The target is a ribbon-helix-helix domain-containing protein from Tardiphaga sp.

Target sequence: MSAVRKRSVTLGATKTSISLEDEFWDAFKSIARVRGLTTSQLVESIAADKQTSNLSSVVRIFILKCALSSEILSRPSSEDSQWL

Starting binder sequence: MKTIIDTFEGDDFTIELYKEKDNLYLSYYENGKEKLTLRISKEIAKKYSYEELLNKFRAALFLYKKLTPEELEEVHKENQ

The predicted pose of the binder on its target:
Amino acid sequence: MSAVRKRSVTLGATKTSISLEDEFWDAFKSIARVRGLTTSQLVESIAADKQTSNLSSVVRIFILKCALSSEILSRPSSEDSQWL
Amino acid sequence: MKTIIDTFEGDDFTIELYKEKDNLYLSYYENGKEKLTLRISKEIAKKYSYEELLNKFRAALFLYKKLTPEELEEVHKENQ
């Protein structure tokens, strides 16, 4: 698993960041692409349902739930070093 | 009635693909203890073969293992 990195996103008029490993960020971008949204638009939709100070955790949970529903379709692997 | 379609067994874990009441499920066990169960929608079940579903689940479990205990608790609540 790659190191955690800060990813800049915009919520309305507010700039903020979320901390994600590359694997999570790549999956998030794939979900946004499938849904026809920018990453900021996708974060905004997730944050609208949540009152939380830990946005990164909310986003990580969302990504896993989408992966478990097989919503991440045709996403090419960005790294092949990960095994289950 | 639960009908087992396929299993994948490792040293310390088991994955079961099964049907119950016309719903398709994937369950993950560690040391005989159920850790995660996912219901597969009919749309997804039509889209992918059983082998593809198992492989997607194994990839998702890689992400699952990277979450904190608190994050996993939230996933378990919302996966029911």

All structures and binding effects described here were computed, not measured.

## Mutant 1: K66M

The predicted outcome of K66M for engagement of the target was an improvement. In the binder's second helix, Lys66 had rested against the target's Met1 and Phe24. Methionine kept Phe24 and met Glu21 in place of Met1, while binder Phe62 also left Met1. An uncharged, flexible side chain probably suited the aromatic ring better. This mutant became the running best.

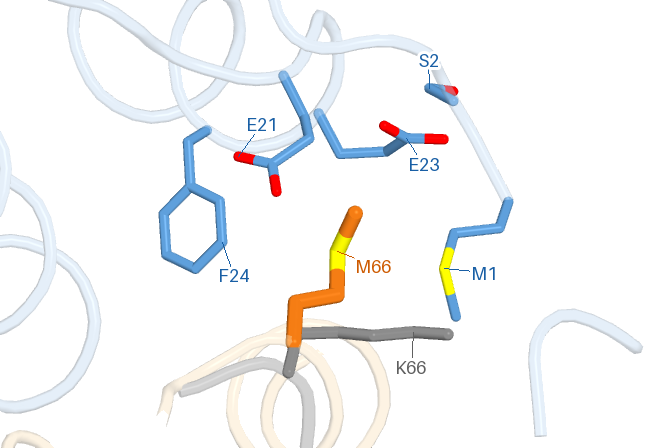
K66M near target Met1, Glu21 and Phe24, with the old side chain gray, the new one orange and target residues blue. Dashes in these pictures mark polar contacts in a single prediction; the text counts only contacts that most of the models share.

## Mutant 2: I44A and L67N

The modeling suggested that I44A with L67N loosened binding relative to the running best. Ile44, in the binder's first helix, had touched target Ser70, and loop residue Leu67 had lain against target Phe24 and Leu64. The mutant could not be placed reliably. Both substitutions removed nonpolar surface, and either could have been responsible.

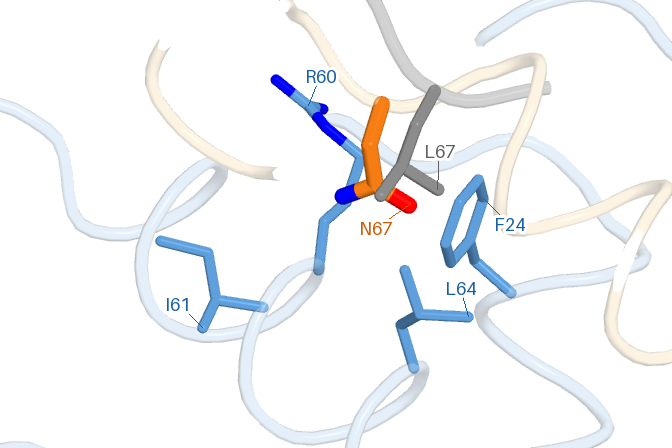
L67N beside target Phe24, Arg60, Ile61 and Leu64.

## Mutant 3: L36W and L67F

Here L36W and L67F sharply lowered predicted binding. Leu36, on the binder's fourth strand, had only grazed target Leu68, while Leu67 sat against target Phe24 and Leu64. No convincing complex emerged. Both replacements were hydrophobic, so their size or shape may have been the problem.

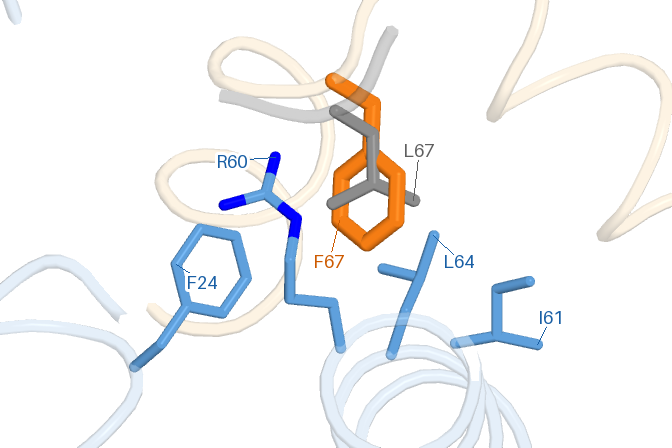
L67F with target Phe24, Arg60, Ile61 and Leu64.

## Mutant 4: E71Y

Given E71Y, the mutant was expected to fall far short of the running best in binding the target. Glu71, in the binder's third helix, had hydrogen-bonded to target Ser57 and leaned on target Ile61. With tyrosine, the binding arrangement became uncertain. A bulky neutral ring was presumably a poor stand-in for a carboxylate accepting a hydrogen bond.

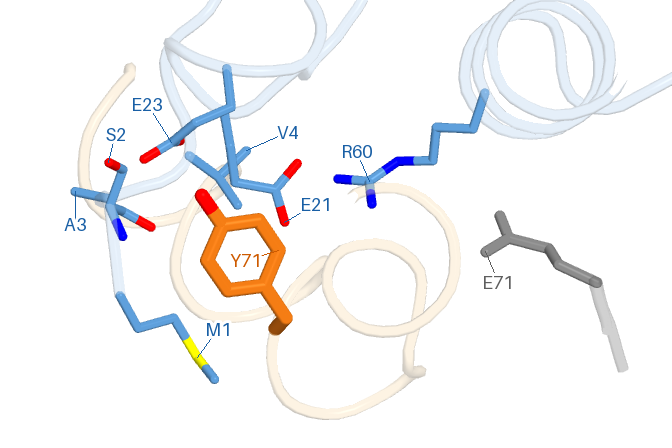
E71Y, laid onto the earlier design's pose, with target Met1, Val4, Glu21, Glu23 and Arg60.

## Mutant 5: N79Q

With N79Q, the binder's modeled hold on the target was essentially unchanged. Both amides, at the end of the third helix, merely brushed target Leu68. Binder Arg58, Leu61 and Phe62 lost contacts with the target's terminal Trp83 and Leu84, which suggested that this tail contributed little. Asn79 stayed.

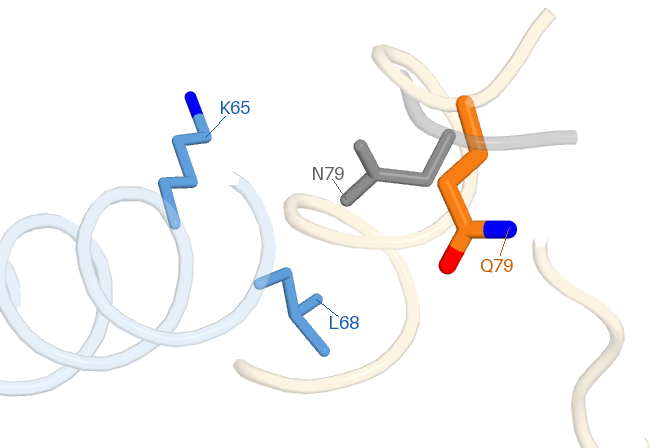
N79Q near target Lys65 and Leu68.

## Mutant 6: Y64F and E78Q

The computed outcome of Y64F with E78Q was a large loss of binding. Tyr64, in the binder's second helix, had pressed on target Leu64, and Glu78, in the third, had formed a salt bridge with target Lys65. The mutant had no dependable pose. Losing the charge was a plausible cause, but the missing tyrosine hydroxyl could also have mattered.

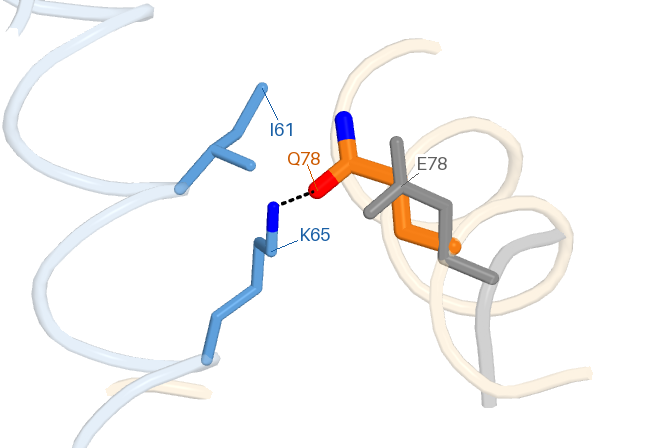
E78Q alongside target Ile61 and Lys65.

## Mutant 7: F57I and E71I

The modeling indicated that F57I with E71I greatly loosened binding versus the running best, and it yielded no reliable complex. Phe57, in the binder's second helix, had made no consistent target contact. Isoleucine at 71 could not reproduce the hydrogen bond to target Ser57. That fitted the tyrosine result, although F57I may have contributed.

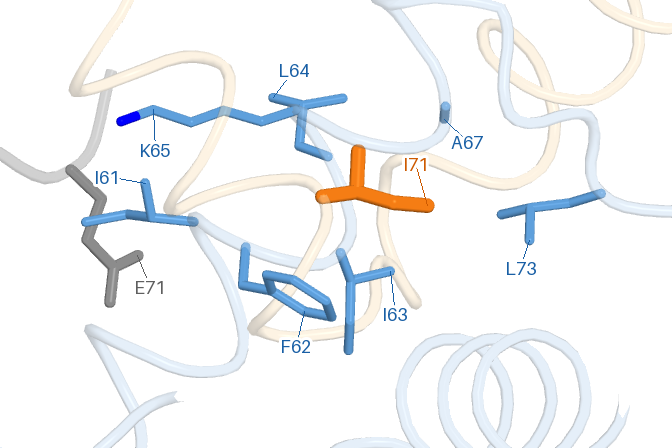
E71I, laid onto the earlier design's pose, with target Ile61, Ile63, Leu64 and Lys65.

## Mutant 8: L38F, A60Q and E78R

Here L38F, A60Q and E78R lowered computed binding severely, leaving the pose unresolved. Leu38, on the binder's fourth strand, had contacted target Leu68, and Ala60, in the second helix, had skimmed target Leu64, Ala67 and Leu68. Glutamine may have crowded that surface, while Arg78 may have repelled target Lys65, the former salt-bridge partner. No single substitution could be blamed.

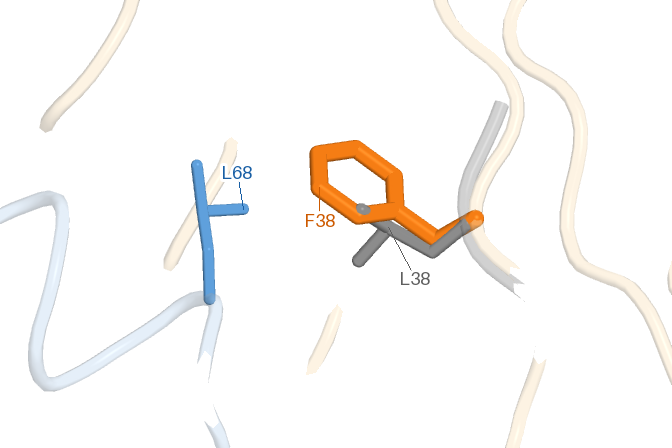
L38F, laid onto the earlier design's pose, with target Leu68.

## Mutant 9: Y48F and F62Y

Given Y48F and F62Y, the mutant was expected to roughly equal the running best in binding. Binder loop position 48 traded target Ile72 for Leu73 and Ser74, and binder Ile44 also reached Ser74. In the second helix, Tyr62 added a hydrogen bond to target Glu23 but lost phenylalanine's contact with Trp83. The new bond may simply have replaced bonds to water. Neither substitution was kept.

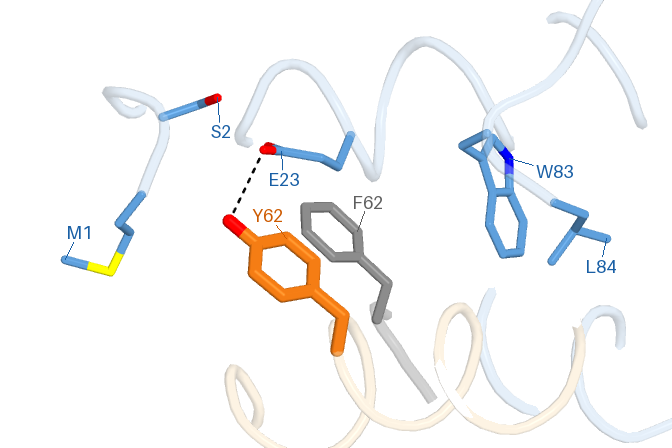
F62Y with target Met1, Glu23, Trp83 and Leu84.

## Mutant 10: L36F

With L36F, the binder's predicted hold on the target loosened. Leucine had made only glancing contact with target Leu68, yet the phenylalanine mutant could not be positioned with confidence. The contacts did not explain this, though the earlier tryptophan result also fitted a strand position with little room for rings.

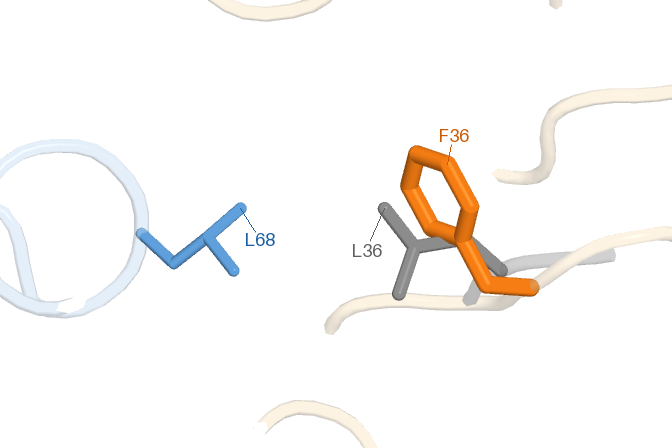
L36F, laid onto the earlier design's pose, with target Leu68.

## Mutant 11: K56N and L63F

The predicted outcome of K56N with L63F, both in the binder's second helix, was improved engagement. Lys56 had touched target Ile72, whereas Asn56 hydrogen-bonded to Ser70 and the Ala67 backbone and lay against Leu73. Phe63 kept leucine's contacts with target Glu23 and Phe24 and extended to Ala27 and Ile63. A short amide seemed suited to the polar groups and a larger ring to the hydrophobic patch, though their contributions could not be separated.

Elsewhere, binder Phe57 and Ala60 settled against target Leu68, and the Met66 backbone hydrogen-bonded to target Arg60. Binder Ile44 and Phe62 let go of target Ser70 and Trp83, respectively. Both substitutions entered the running best.

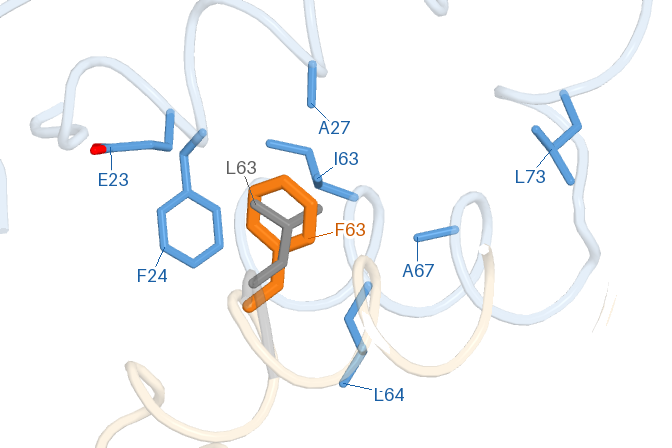
L63F among target Glu23, Phe24, Ala27 and Ile63.

## Mutant 12: L53K and F63Q

The modeling suggested that L53K with F63Q loosened binding drastically versus the running best. No credible complex remained. Polar glutamine probably could not replace the ring nestled against target Phe24, Ala27 and Ile63. Leu53, also in the binder's second helix, had no lasting target contact, but a charge there might have disturbed the fold.

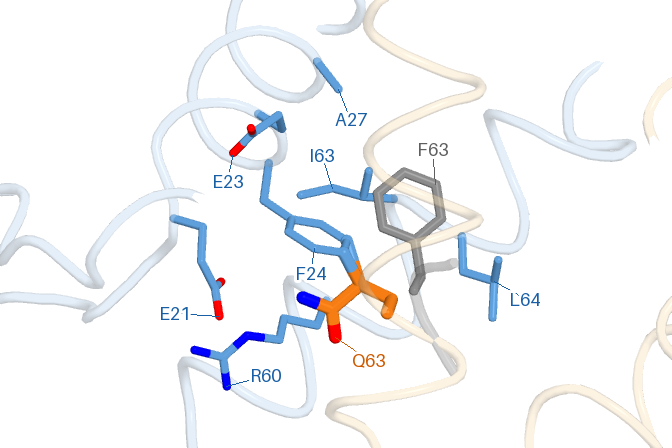
F63Q with target Glu23, Phe24, Ala27 and Ile63.

## Mutant 13: D11K, F13Y and L38Y

Here D11K, F13Y and L38Y raised predicted binding. Binder positions 11, in a loop, and 13, on the second strand, had no persistent target contact before or after. Tyr38 retained leucine's contact with target Leu68 and added Ser69, while binder Phe63 gained target Leu64. Tyrosine may have suited this partly polar spot, but indirect effects of the other substitutions remained possible. All three were carried forward.

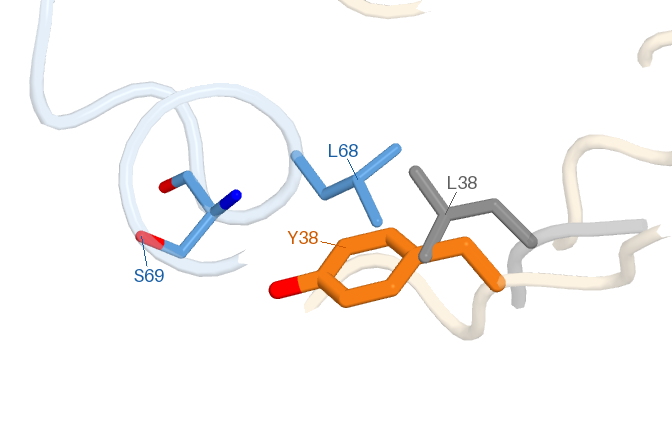
L38Y beside target Leu68 and Ser69.

## Mutant 14: I44Q

Given I44Q, the mutant was expected to surpass the running best in binding the target. Isoleucine could only rest against target Ser70. Glutamine hydrogen-bonded to that serine and to the Leu68 backbone, and also touched Ser69. Its amide likely satisfied polar groups at the end of the target helix, as neither isoleucine nor alanine could. Binder Tyr48 gained target Ser70, while binder Leu36 and Tyr38 lost target Leu68 and Ser69, respectively. Gln44 was kept.

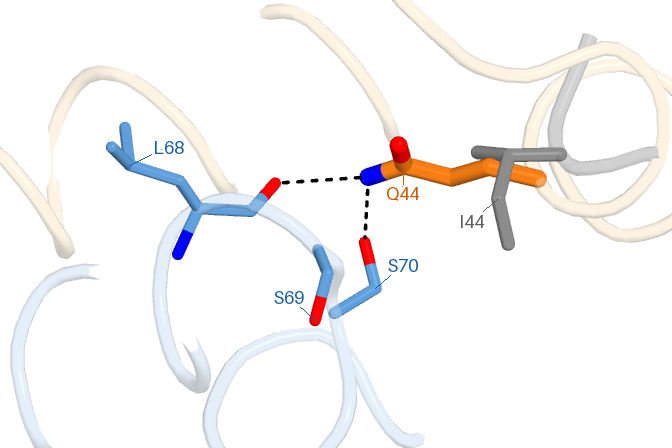
I44Q with target Leu68, Ser69 and Ser70.

## Mutant 15: K65R

With K65R, the binder's computed hold on the target stayed about the same. Neither side chain at this second-helix position consistently reached the target, so exchanging positive residues presumably mattered little. The binder retained Lys65.

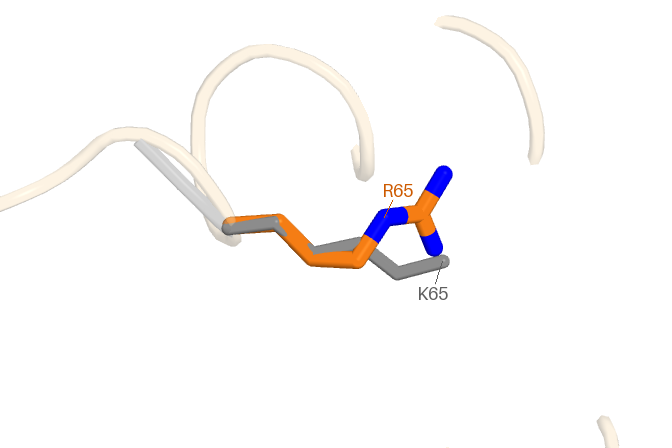
K65R, with no target residue close enough to be drawn.

## Mutant 16: L67E

The predicted outcome of L67E for engagement of the target was a large loss. Leu67 had been tucked against target Phe24 and Arg60, and the glutamate mutant had no trustworthy pose despite that nearby positive charge. Alongside the paired substitutions involving asparagine and phenylalanine, this suggested that the loop position needed a nonpolar side chain of moderate size.

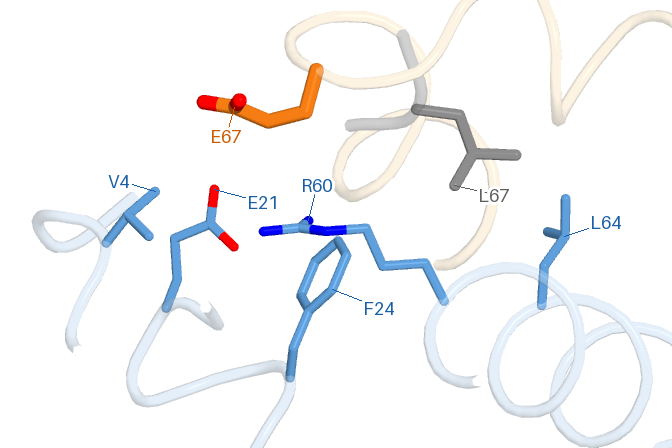
L67E near target Phe24, Arg60 and Leu64.

## What the predictions favor

The best design was mutant 14, carrying D11K, F13Y, L38Y, I44Q, K56N, L63F and K66M. It had a confidently modeled interface and was predicted to bind far better than the starting design.

Final binder sequence: MKTIIDTFEGKDYTIELYKEKDNLYLSYYENGKEKLTYRISKEQAKKYSYEELLNNFRAALFFYKMLTPEELEEVHKENQ

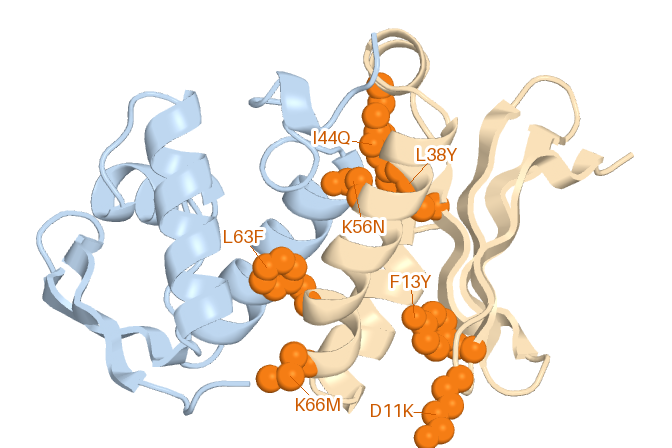
The final complex, with the target pale blue, the binder pale orange and side chains that differ from the start as orange spheres.

The predictions favored hydrophobic cover for the target's helices. Binder Phe63, Met66 and Leu67 gathered around target Phe24; Phe63, Tyr64 and Val75 covered target Leu64; and Tyr38, Phe57 and Ala60 met target Leu68.

Around that core, they favored matched polar groups. Amides at binder positions 44 and 56 hydrogen-bonded to target Ser70 and the nearby backbone. Binder Glu71 hydrogen-bonded to target Ser57 and formed a salt bridge with Arg60, while binder Glu78 paired with target Lys65.

The clearest things to avoid, each tested alone, were phenylalanine at binder position 36, a negative charge at 67 and tyrosine in place of Glu71. Combined substitutions also argued, less directly, against a polar residue at 63 and against removing the negative charge at 78.